The binder covers a largely hydrophobic surface on its target, a membrane protein from Streptomyces, of which the sequence here may be a single domain. The surface takes in the target's N-terminal strand and a neighboring patch of proline, leucine and phenylalanine, with charged residues at the margins.

The target sequence is: MMLVGEVTAAVTAERDRGPKLRGYAAAGIPFHLLIDRERNQAVLHSLPAGERYTRKVEVDISQPLSLPEPLGFDLDTSEF

The starting design, a 66-residue minibinder, is: NLYHIYAMLILIDLKKKKAKVVFKLKDGVKEKKYKDIKVKTEEEAKKFGEKIAKENGMEEAFIFIN

All structures and binding outcomes here are computed predictions, not measurements.

At the start, binder residues A7, L9, V22, K24 and V29 gather around the target's P70 to F73 segment. On the binder's fourth strand, F62 lies against target M2, L3, F31, P70 and L71, while F64 covers target G5, E6, V7, L33 and I35. Binder K20 forms a salt bridge with target E79. Each mutant is made from the best design so far, called the working design.

The first mutant changes K to R at position 24 and I to L at position 65. It is predicted to bind about as well as the working design. On the second strand, arginine adds a salt bridge to target E69 and moves a backbone hydrogen bond from target G72 to L71. Leucine, like the isoleucine before it, only grazes the target. A new charge pair need not bring a net gain, and neither substitution is kept.

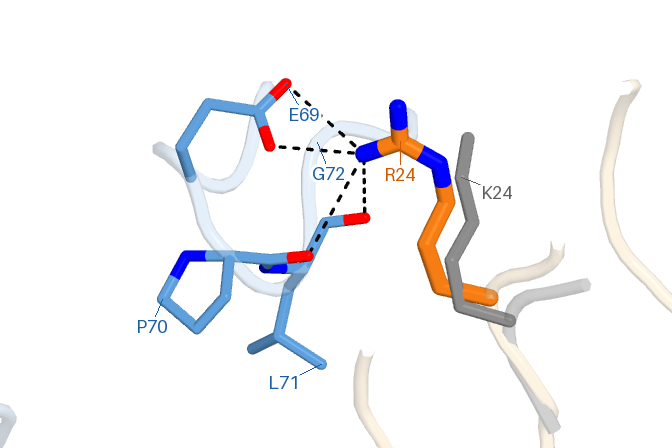
K to R at position 24, with the old side chain gray, the new one orange, and target E69, P70, L71 and G72 blue. Only one of the repeated predictions is pictured each time, with dashes for its possible hydrogen bonds; the text follows the consensus of the predictions, so the two can differ.

Changing K to R at position 20 and N to I at position 66 would, on this prediction, make binding little different. Isoleucine keeps the contact with target V7 and reaches F80, but arginine trades the salt bridge with target E79 for a hydrogen bond to the backbone of D76. Gains and losses may cancel, and the starting design stays.

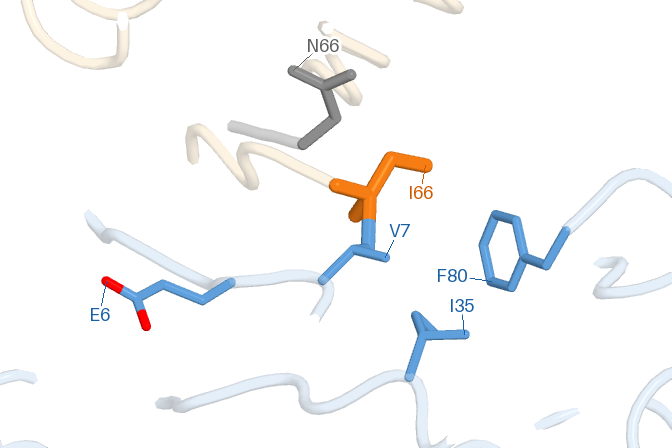
N to I at position 66, beside target E6, V7, I35 and F80.

The mutant with M to H at position 8 and K to F at position 46 is predicted to perform far worse than the working design. Binder M8 only brushes target L71, and K46, on the binder's helix, has no steady partner. The mutant cannot be placed reliably on the target, so contacts do not explain the result.

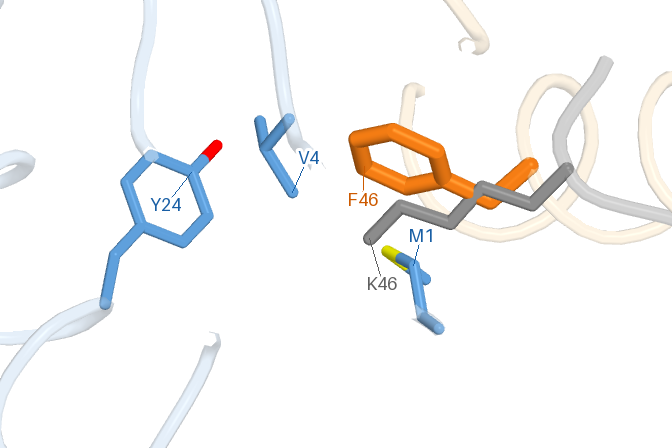
K to F at position 46, with target M1, V4 and Y24.

After L to F at position 9 and E to D at position 60, the binder is expected to show a large loss in affinity. In the working design, first-strand L9 rests on target F73 and loop residue E60 on target M2, but the mutant has no dependable binding position. A rigid ring may crowd the first site, or aspartate may serve the second poorly.

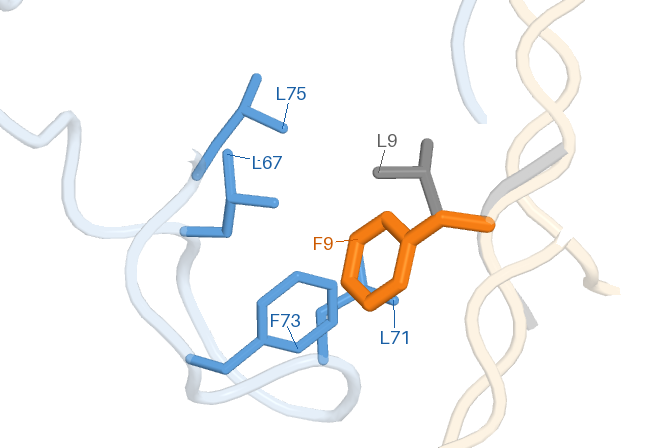
L to F at position 9, laid onto the earlier design's pose beside target L67, L71, F73 and L75.

With Y to T at position 6 and F to Y at position 62, the computed affinity is higher than that of the working design. Tyrosine retains the phenylalanine's packing partners while adding a hydroxyl, and position 6 still only skims target P70. Elsewhere, binder L9 gains contact with target L75, and binder K24 with target F73. Threonine suits strands and may help the sheet settle, although the contacts single out neither substitution. Both are carried forward.

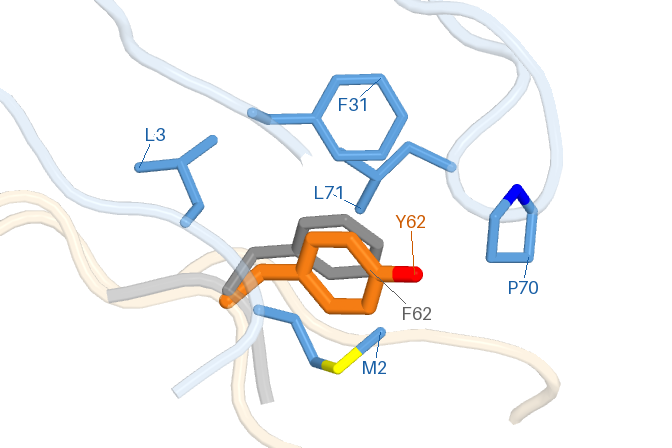
F to Y at position 62, among target M2, L3, F31, P70 and L71.

As a variant of this new working design, the mutant with K to H at position 20 and F to Y at position 64 is predicted to be a much weaker binder. Histidine reduces the salt bridge with target E79 to a hydrogen bond. Tyrosine keeps target G5 and L33 but loses L3, E6, V7, I35 and F80, perhaps because its hydroxyl is hard to bury on this mostly nonpolar surface.

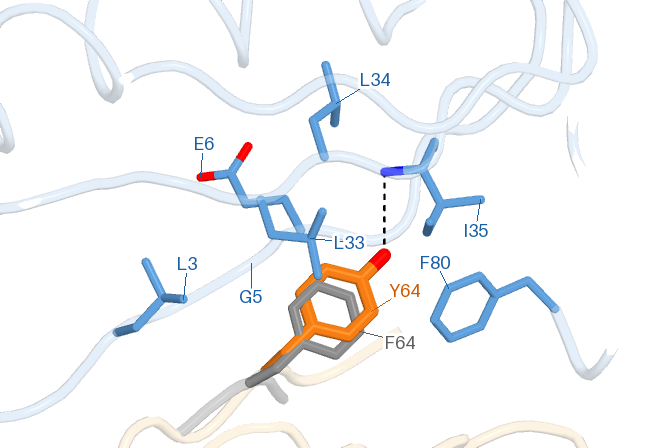
F to Y at position 64, with target L3, G5, L33, I35 and F80.

Substituting L to F at position 9 and V to W at position 29 would make predicted binding far weaker. Both original side chains touch target F73, and binder L9 also meets target L3 and L75. No reliable complex emerges, which suggests that the larger aromatic side chains may not fit around the target's ring.

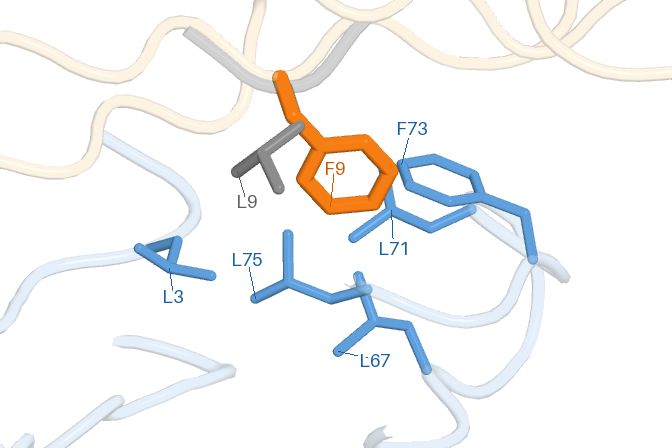
L to F at position 9, superimposed on the earlier design's pose near target L3, L71, F73 and L75.

The mutant with A to Y at position 7 and L to M at position 11 is computed to perform far worse than the working design. On the first strand, A7 sits against target L71, while L11 lightly touches target L75 and F80. The mutant finds no convincing placement, plausibly because a space suited to a methyl group cannot take a ring.

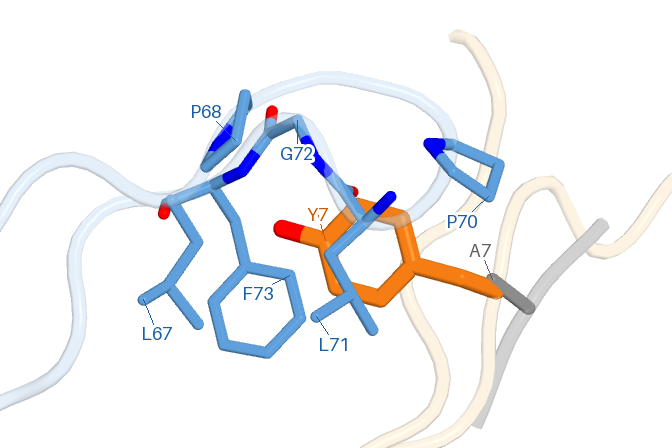
A to Y at position 7, laid onto the earlier design's pose beside target P70, L71, G72 and F73.

After L to F at position 9 and K to F at position 24, predicted affinity falls sharply. The mutant's placement is uncertain, but phenylalanine has no side-chain donor to replace lysine's hydrogen bond to the backbone of target G72. Phenylalanine at position 9 has now accompanied large losses with three different partners, making it a likely cause, though it has not been isolated.

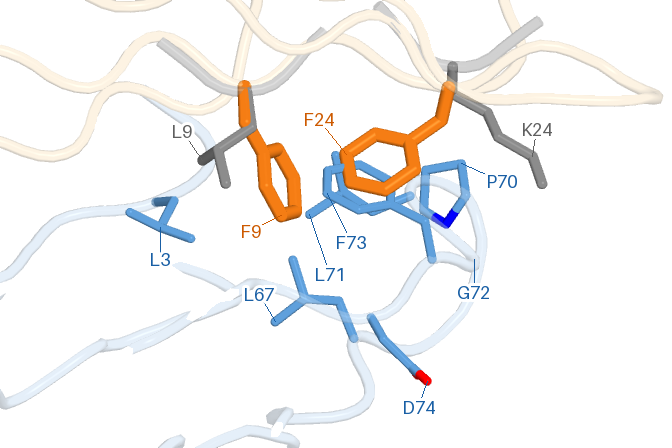
L to F at position 9 and K to F at position 24, laid onto the earlier design's pose near target L71, G72 and F73.

With E to I at position 60 and F to V at position 64, modeled affinity is higher than that of the working design. Where glutamate leaned on target M2, isoleucine packs against M1 and forms a main-chain hydrogen bond with M2. Valine gives up the ring's broad packing, but its backbone bonds to those of target G5 and V7. Binder E59 gains a hydrogen bond to the backbone of target M1, binder E42 a salt bridge with target K20, and binder L11 a contact with target F80. Both new residues are beta-branched and favor an extended chain, so together they may help the binder pair with the target's N-terminal strand. Both are carried forward.

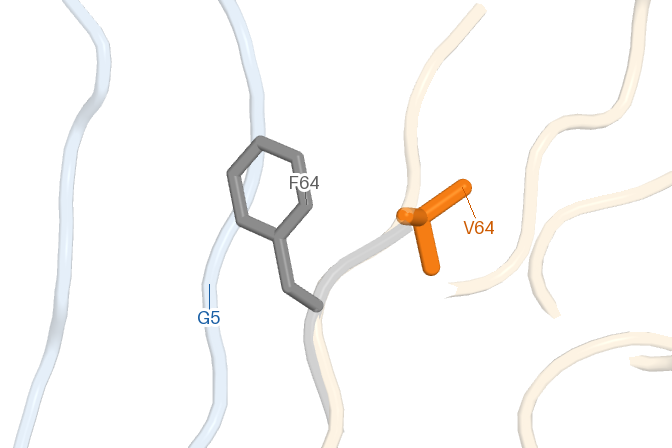
F to V at position 64 beside target G5, with the old binder laid onto the new pose.

The mutant with K to H at position 46 and I to F at position 63 is predicted to be a much weaker binder. Histidine loses the lysine's contact with target M1. Binder I63 packed against target G5 and L33, whereas phenylalanine makes a backbone hydrogen bond with G5. The binder shifts and its E59 releases target M1, possibly because the ring is too bulky here.

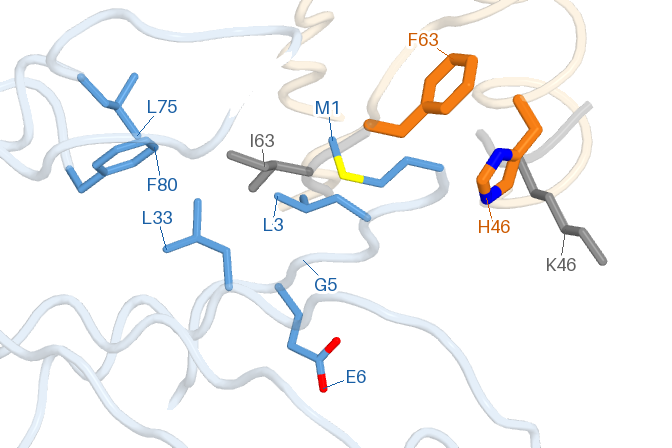
I to F at position 63 and K to H at position 46, with target M1, G5 and L33.

On this prediction, M to I at position 8 and V to F at position 64 would make binding far weaker. Position 8 remains peripheral. The restored ring again covers target G5 to V7, L33, I35 and F80, but this replaces valine's backbone pairing, and the salt bridge to target K20 disappears. Strand pairing seems to matter more than broad packing.

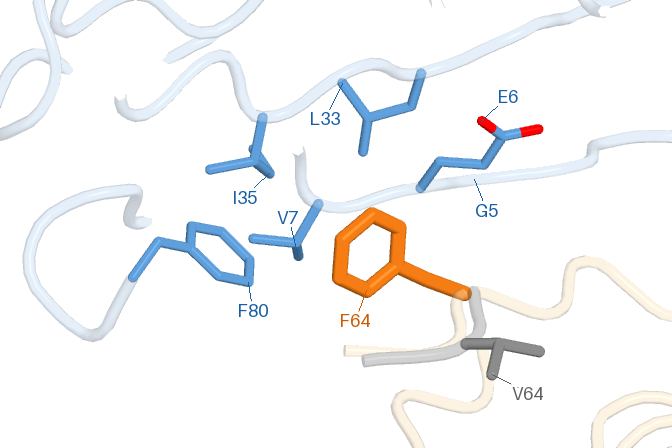
V to F at position 64, with the old binder laid onto the new pose near target G5, V7, L33, I35 and F80.

The mutant with K to R at position 24 and Y to F at position 62 is expected to perform far worse than the working design. Arginine bonds to the backbone of target L71 as well as G72. In the working design, Y62 now lies against target M1 and V4 and pairs its backbone with L3 and G5. Phenylalanine keeps only M1 and G5, and binder K46 and E59 lose target M1. The hydroxyl may indirectly help align the strands.

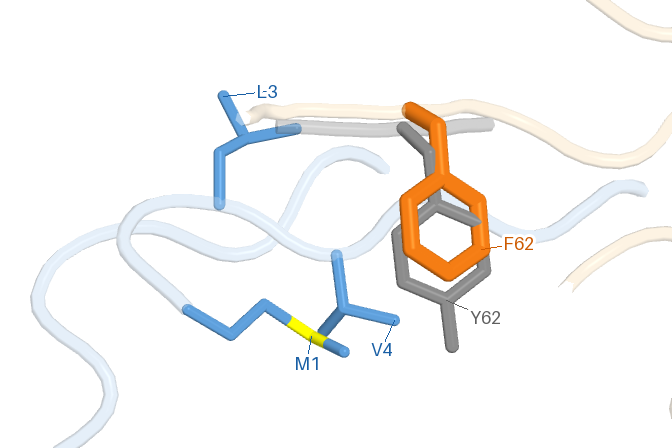
Y to F at position 62, with target M1, L3 and V4.

After V to I at position 29 and Y to F at position 62, the binder shows a large loss in computed affinity. Isoleucine preserves the third strand's contact with target F73. Phenylalanine, however, moves to target M2, L3, P70 and L71, much as in the starting design, without tyrosine's backbone pairing. Position 62 is therefore the likelier cause.

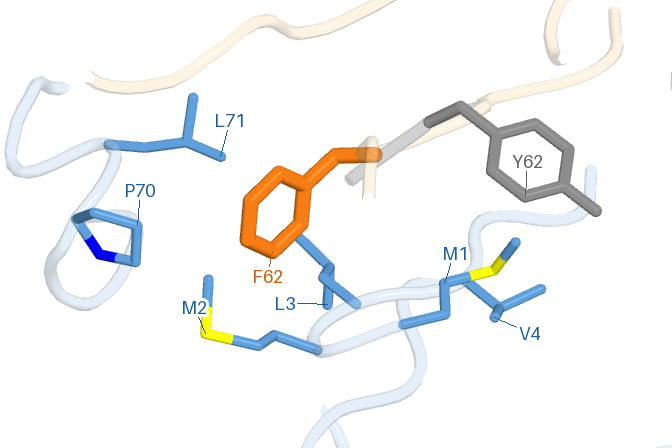
Y to F at position 62, among target M1 to V4, P70 and L71.

With E to K at position 59 and I to V at position 60, predicted affinity is much lower. Both original loop residues hold target M1 and M2. Lysine makes no lasting contact, valine hardly reaches them, and the binder shifts. A positive charge may be unwelcome near the target's amino terminus, and beta-branching alone appears insufficient to hold the loop there.

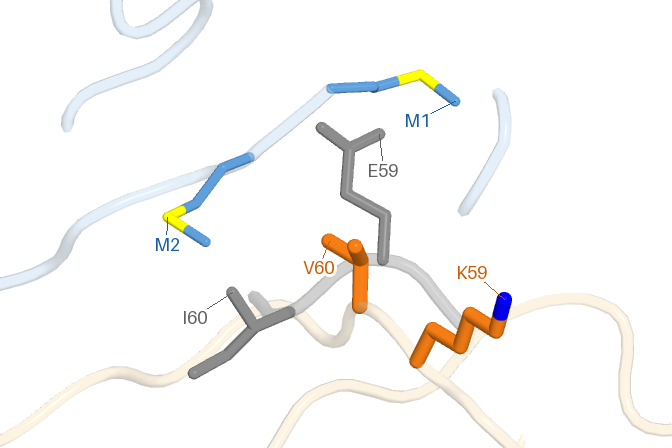
I to V at position 60 and E to K at position 59, beside target M1 and M2.

Reverting Y to F at position 62 and V to F at position 64 is predicted to give a far weaker binder. The first ring settles on target F31, P70 and L71, and the second on V7, A9, L33, I35 and F80. The binder moves, and packing again seems a poor exchange for backbone pairing.

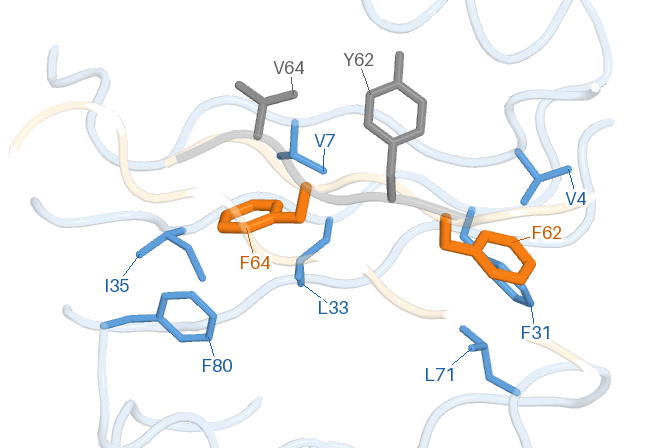
Y to F at position 62 and V to F at position 64, with target V4, V7, F31, L33 and L71.

Changing Y to W at position 62 and I to M at position 63 would make modeled binding far weaker. Tryptophan touches target V4, F31 and L71 without tyrosine's backbone bonds, and methionine only skims the target strand, losing the packing on G5 and L33. A larger ring beside a more flexible side chain may loosen the paired strands.

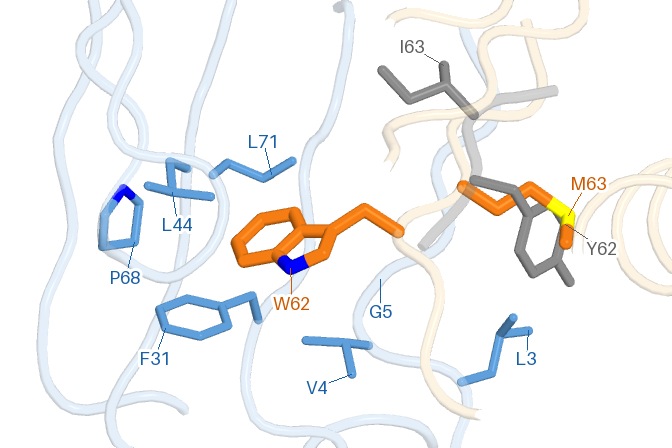
Y to W at position 62 and I to M at position 63, near target L3, V4, G5, F31 and L71.

The mutant with L to V at position 9 and I to Q at position 60 is predicted to perform far worse than the working design. There is no trustworthy complex to interpret. Valine may be too short to reach target F73 as leucine does, and polar glutamine may suit target M1 less well than isoleucine.

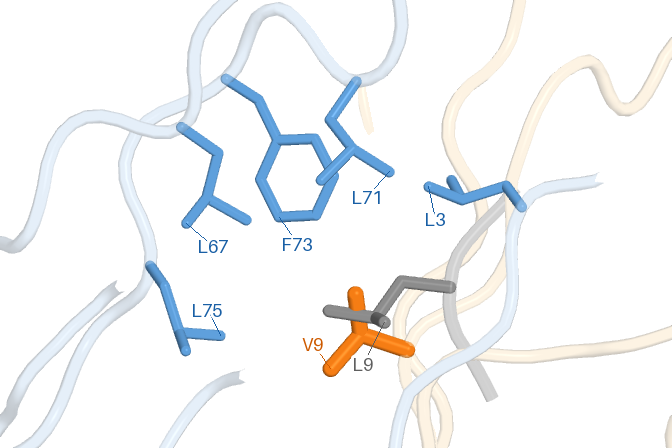
L to V at position 9, with target L3, L67, L71, F73 and L75.

The best design overall carries Y to T at position 6, E to I at position 60, F to Y at position 62 and F to V at position 64. It is predicted to bind far better than the starting design, with a confidently modeled interface.

Its sequence is: NLYHITAMLILIDLKKKKAKVVFKLKDGVKEKKYKDIKVKTEEEAKKFGEKIAKENGMEIAYIVIN

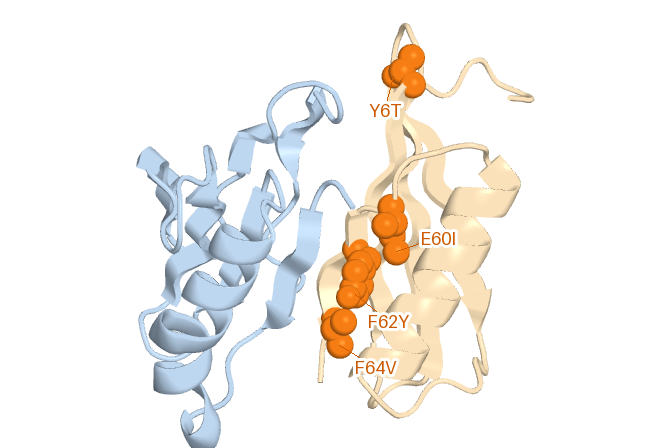
The final complex, with the target pale blue, the binder pale orange, and side chains that differ from the start as orange spheres.

The predictions favor a binder that pairs its backbone with the target's N-terminal strand. They prefer glutamate at binder position 59 and isoleucine at 60 against target M1, followed by tyrosine at 62, isoleucine at 63 and valine at 64. Around target P70 to F73, they favor compact nonpolar residues, binder A7, L9, V22 and V29, with a hydrogen-bond donor at 24. At the margins, binder K20 pairs with target E79, and binder E42 with target K20.

Because the substitutions come in pairs, each preference is an inference. With that caution, the predictions argue against aromatic side chains at binder positions 7, 9, 29, 63 and 64, against replacing the tyrosine at 62, and against any added packing that costs the strand pairing.